# Side-chain changes in a minibinder against a DUF5622 domain-containing protein

The starting design is an 85-residue helical minibinder that rests its first and fourth helices against a DUF5622 domain-containing protein from Thermoprotei.

Target sequence: MGNNKPGNGKIRIRVTREILEKLNSILHEFLPSIYSYNNLIKGEKYYLKPVHIVSRKLPSGSTVKYYYYGRYWYKIEKNNKNIKWIYLGKEKPSPSLPDPPENPLEGLVVKKIDDGNMVELVIASEELFRKLYDKFFQR

Starting binder: MTARERFAEEIKRLITALFMEEITYEQMAERFRAAFAAFRRDAPDDEALGSPTFAEKVSYLAAGDASDPNGIMEALLTILRMLQQ

A model of the two together, with the target as the first chain:
Amino acid sequence: MGNNKPGNGKIRIRVTREILEKLNSILHEFLPSIYSYNNLIKGEKYYLKPVHIVSRKLPSGSTVKYYYYGRYWYKIEKNNKNIKWIYLGKEKPSPSLPDPPENPLEGLVVKKIDDGNMVELVIASEELFRKLYDKFFQR
Amino acid sequence: MTARERFAEEIKRLITALFMEEITYEQMAERFRAAFAAFRRDAPDDEALGSPTFAEKVSYLAAGDASDPNGIMEALLTILRMLQQ
């Protein structure tokens, strides 16, 4: 049995929605880097997003949203008057593209169930947890 | 908070809400128009109101055109920068 795999080493924390404001503050510092990168590559029909969002409807009728923080690639398709965003994944879609800027929140997932005041953070590693802990809880 | 600070805070909220897909571009435009109206009412003599660049970006954002997401982001960041000078 290989216990070296970090697949079950994720850290799960329930926090209040107030943590979202601190997450947004970190993202705002990163936004100029994303904008500059997307402007640099705009002729390639690709787009880099710092968050990938997945929504699921539960049997109860409630909606669960998963906010994946990282570097997520989309292809832009235009037809007539519409733009369609096609999710491509986490890997750079072409080797000719410059390397994307690092996302300071990369590896974080926020799980939001309904409109309650609690969210769940799923943190990919202890290293990320320590970085976020200093920003979120030491103030 | 000053009128500039209130407007800048709403611009930041709009950027985040678009990023998190919590609002549409049309909803962003509606909220932006309301925030701008409040800014004009509260600070009618502000130097930003005399800027052709500011006026151009305001008009662009008020339209809420979803076909140019980089242009929307550029306009929001430009206005935010001007408000924070």

On binder helix 1, K12, I15 and T16 gather around target H28, F19 lies against target L31 and P50, and M20 reaches the target's strands. In the following loop, E21 forms a salt bridge with target K49. On helix 4, P69 meets target W85, while E74 and L77 lean on target Y35.

All structures and binding outcomes here are computed, not measured. Each step changes the baseline, meaning the best binder so far.

## 1. What does F19→Y do to binding?

Predicted binding is about the same, so the baseline stays. Tyrosine sits against target L31 and P50 just as phenylalanine does, and its added hydroxyl appears to find no useful partner.

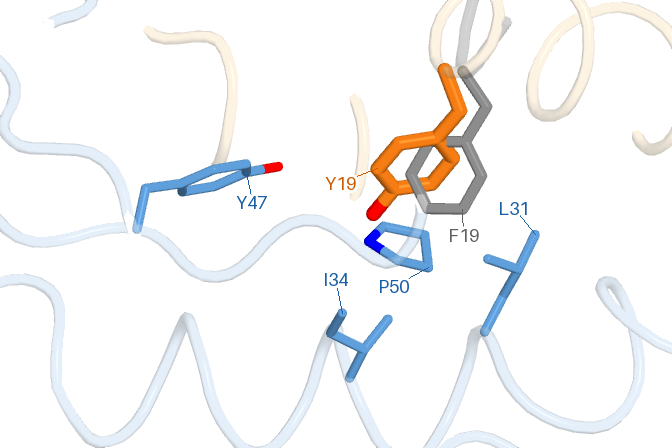
F19→Y, with the old side chain gray, the new one orange, and target L31, I34, Y47 and P50 blue. Each close-up shows one of several predicted models, with close polar atoms joined by dashes; the discussion ignores those that don't recur across predictions.

## 2. Does F19→V disrupt association with the target?

No, predicted association is far stronger, and this variant becomes the baseline. Valine keeps the contact with target L31 and trades P50 for V51. Binder I15 loses target L31, but on helix 4, P69, N70 and E74 gain target I83, N38 and N39, respectively. A compact hydrophobic group may let the binder settle in a way that neither aromatic ring allows.

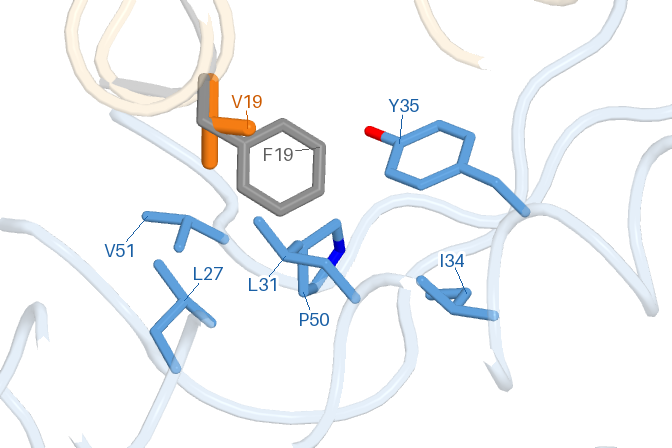
F19→V among target L27, L31, I34, Y35, P50 and V51.

## 3. Does E21→Q/L77→K improve complementarity at the interface?

No, modelled binding is far worse, and neither change is kept. Glutamine still touches target I53 and hydrogen-bonds to the backbone of target V51, but the salt bridge to K49 is gone. Lysine at 77 keeps target Y35 and loses L31. Both removing a charge pair and putting a charge on a hydrophobic patch could be costly.

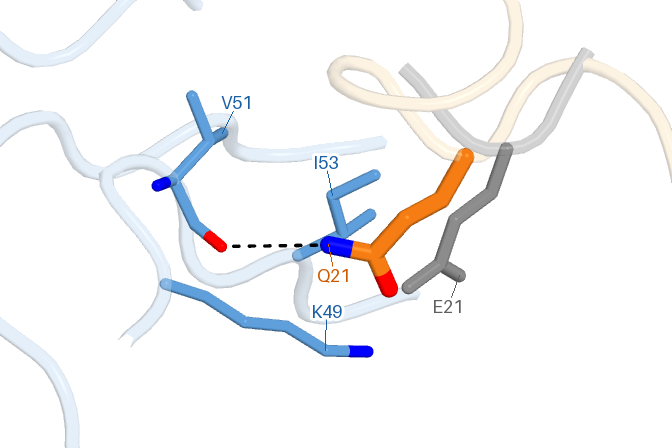
E21→Q beside target K49, V51 and I53.

## 4. Should V19→A be a priority when choosing binders to make?

No, predicted binding falls sharply, so valine stays. Where valine nestles against target L31 and V51, alanine only grazes V51, and binder M20 also loses target Y69. A lone methyl group seems too small for this space.

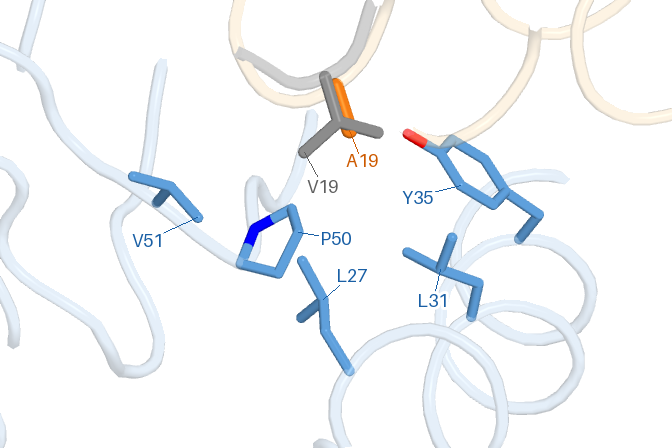
V19→A near target L27, L31, Y35, P50 and V51.

## 5. Would one expect S67→D to bind less well than the baseline?

No, comparable binding is expected, and the baseline stands. This binder loop position makes a backbone hydrogen bond to target K78 with either residue, which may be why the side chain matters little.

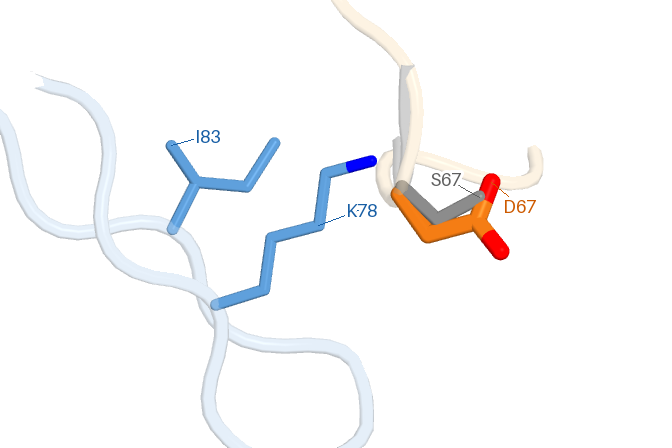
S67→D beside target K78 and I83.

## 6. How would one characterise the effect of D68→K/L77→V?

It is unfavourable: predicted binding suffers, and the pair is dropped. In the binder loop, D68 only brushes target I83, and lysine finds no lasting partner. On helix 4, valine at 77 retains target Y35 but no longer reaches L31. That shorter reach is a plausible cost, though the charge reversal may also contribute.

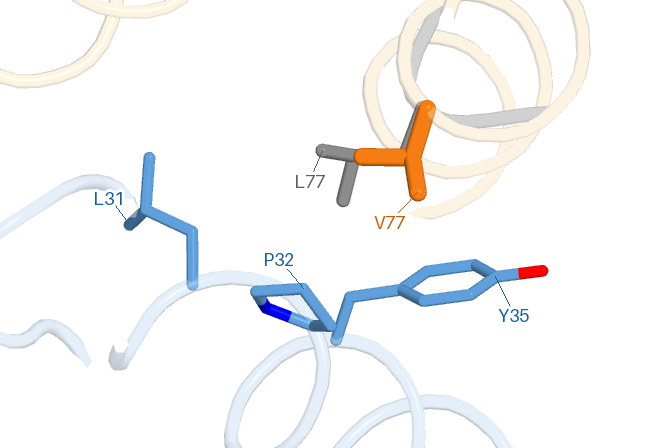
L77→V with target L31, P32 and Y35.

## 7. What consequence does T16→E/M20→H have for binding?

Predicted binding becomes stronger, and both changes enter the baseline. T16 hydrogen-bonds only to target H28, whereas the longer glutamate lies against both N24 and H28 and bonds to each. At position 20, methionine's contacts with target V51, Y67 and Y69 give way to a histidine that rests on Y67 and hydrogen-bonds to Y69. Helix 1 probably benefits from matching these polar groups, but neither change is tested alone.

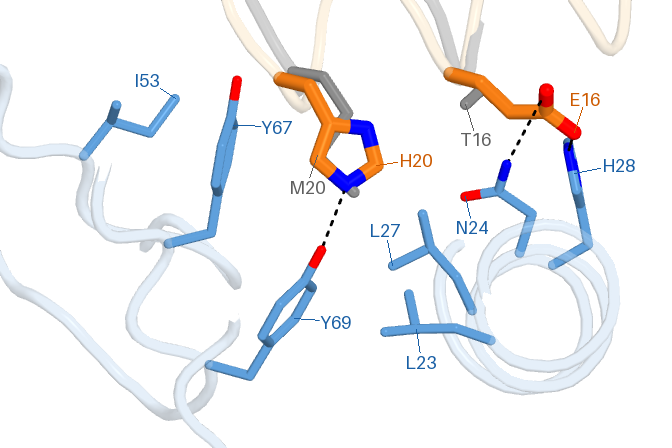
T16→E/M20→H with target residues including N24, H28, Y67 and Y69.

## 8. Does E21→F disrupt the binder's association with the target?

Yes, modelled association weakens, so E21 remains. Phenylalanine lies against target K49, I53 and Y74 but cannot pair with the lysine's charge. The broader contact apparently fails to replace that salt bridge, even with a new one between binder D68 and target K42.

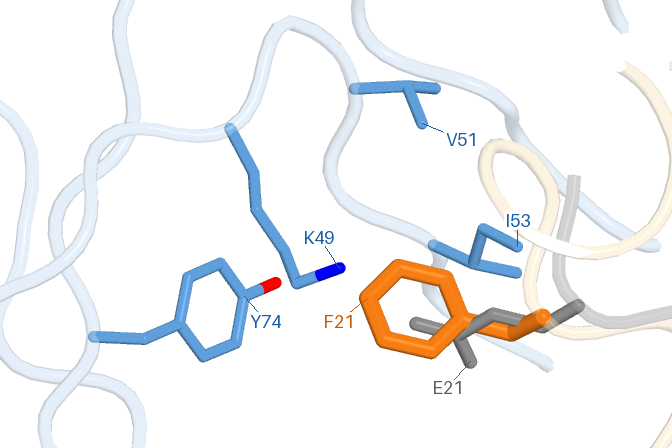
E21→F among target K49, V51, I53 and Y74.

## 9. Does E22→K make the interface more complementary?

No, computed binding is essentially unchanged, as is the baseline. In the binder loop, E22 forms a salt bridge with target K112, and lysine puts two positive charges close together instead. The contacts do not explain why this is tolerated.

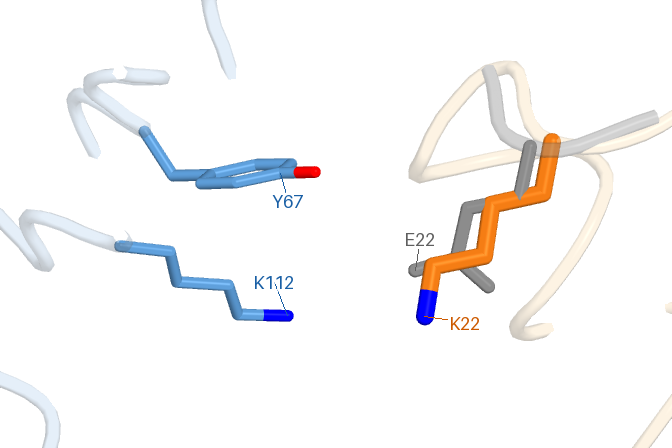
E22→K near target Y67 and K112.

## 10. Does E16→N/L77→I deserve priority?

No, predicted binding falls, and the baseline holds. The shorter asparagine keeps a hydrogen bond to target H28 and still touches N24, but no longer bonds to it. Isoleucine at 77 retains target L31 and Y35 and adds P32, which binder R81 also meets. Position 16 looks the likelier source of the loss, although the two effects cannot be separated.

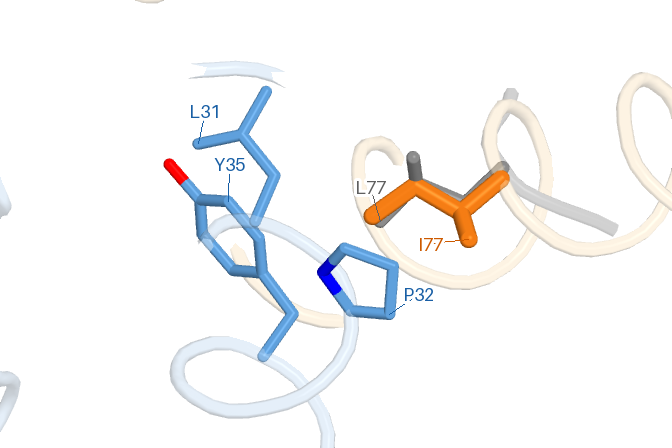
L77→I with target L31, P32 and Y35.

## 11. Would one anticipate weaker binding from S67→E?

No, the prediction is similar to the baseline's, and serine stays. The backbone hydrogen bond to target K78 disappears, leaving glutamate to skim target K78, K81 and I83. That bond seems to contribute little.

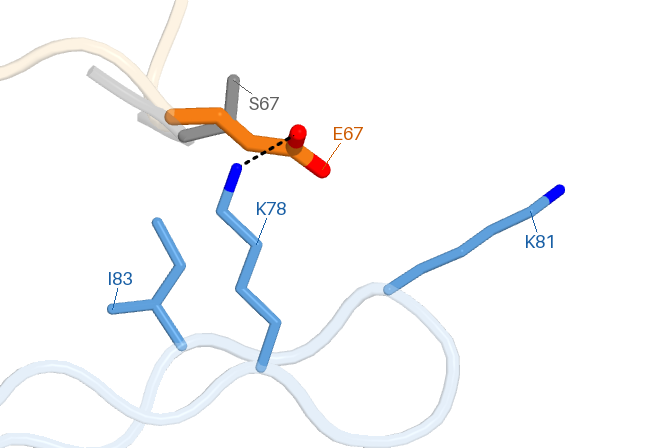
S67→E near target K78, K81 and I83.

## 12. How is V19→A best characterised on the present baseline?

It is unfavourable again: modelled binding weakens, and valine is retained. Alanine gives up target L31 for glancing contact with V51 and I53. New hydrogen bonds from binder N70 to target Y35 and N39, and from binder E74 to N39, apparently cannot make up for the missing hydrophobic contact.

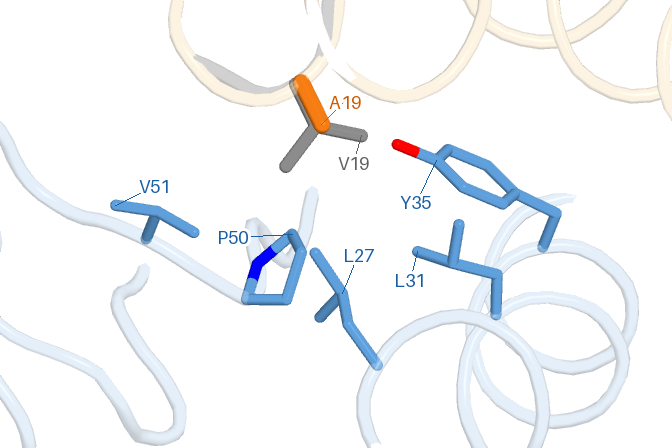
V19→A among target L27, L31, Y35, P50 and V51.

## 13. What effect does A55→E/S67→D have on binding?

Practically none is predicted, and neither change carries forward. Position 55, on binder helix 3, has no consistent contact with the target in either form. Aspartate at 67 here loses the backbone bond to target K78 and only grazes I83, again suggesting a tolerant position.

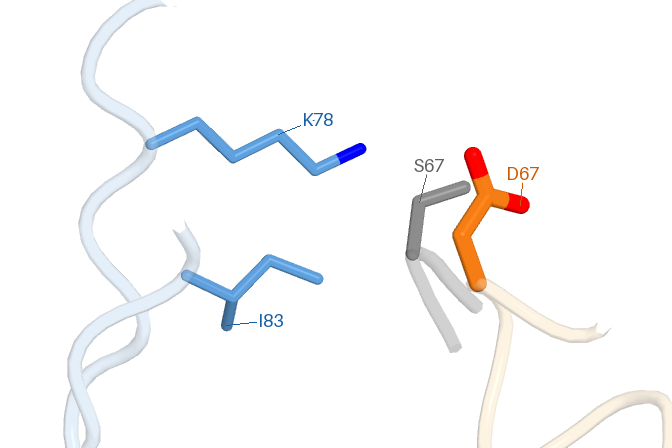
S67→D with target K78 and I83.

## 14. Does I15→N/V19→I interfere with association?

Yes, predicted association is weaker, and the pair is set aside. On helix 1, position 15 exchanges its contact with target H28 for a hydrogen bond to Y35. Isoleucine at 19 keeps target L31 and adds L27. Losing nonpolar cover on H28 or crowding position 19 could each account for the result.

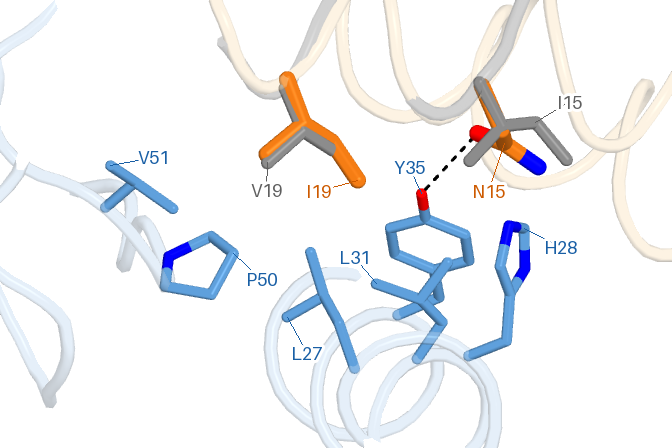
I15→N/V19→I with target residues including L27, H28, L31 and Y35.

## 15. Does E74→M improve the fit to the target?

Yes, computed binding improves, and the variant becomes the baseline. Glutamate scarcely reaches target N39, whereas methionine lies against target Y35. Nearby on helix 4, N70 now touches target Y35 and hydrogen-bonds to its backbone and to N38. A flexible, nonpolar side chain suits an aromatic ring and may help seat this helix.

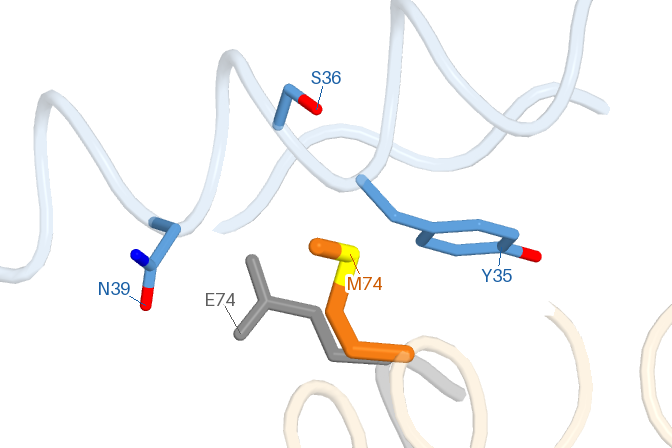
E74→M beside target Y35, S36 and N39.

## 16. Should E21→V/N70→M be among the first binders made?

No, predicted binding is far weaker, and the baseline is kept. The variant yields no reliable bound arrangement, so its contacts are unknown. Valine cannot reproduce the salt bridge to target K49, and methionine lacks the amide of N70, which bonds to target Y35 and N38. Removing polar anchors at two separate sites may explain the drop.

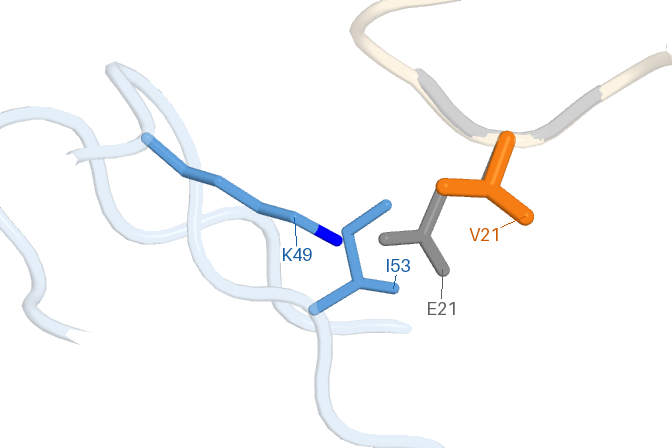
E21→V laid onto the baseline's pose, beside target K49 and I53.

## What does this target want from a binder?

The best design overall carries T16→E/F19→V/M20→H/E74→M. It is predicted to bind far better than the start, and its interface is modelled with confidence.

Final binder: MTARERFAEEIKRLIEALVHEEITYEQMAERFRAAFAAFRRDAPDDEALGSPTFAEKVSYLAAGDASDPNGIMMALLTILRMLQQ

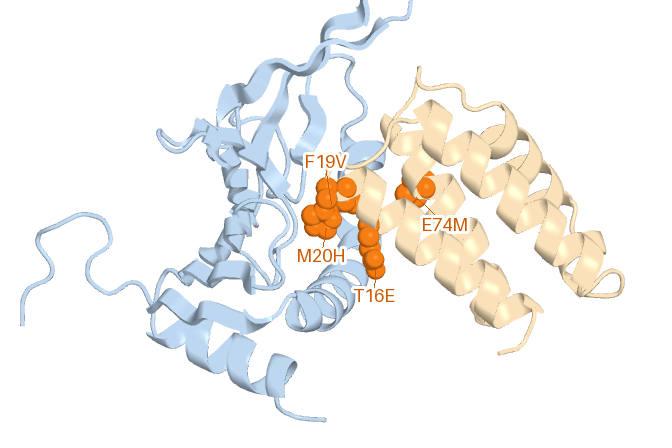
The final complex, with the target pale blue, the binder pale orange, and side chains that differ from the start as orange spheres.

On binder helix 1, the predictions favour valine at 19, against target L31 and V51, over both aromatic rings and alanine. They also favour E16 and H20 as a pair, hydrogen-bonding to target N24, H28 and Y69. In the adjoining loop, they prefer a glutamate at 21 facing target K49.

On helix 4, the favoured design surrounds target Y35 with nonpolar M73, M74 and L77, while N70 supplies hydrogen bonds. Only M74 is tested alone, so the case for keeping N70 and L77, like that for I15 on helix 1, rests on contacts and paired changes.

Binder positions 22, 55 and 67 tolerate the changes tried. The predictions argue most directly against overfilling or emptying position 19 and against removing the negative charge at 21.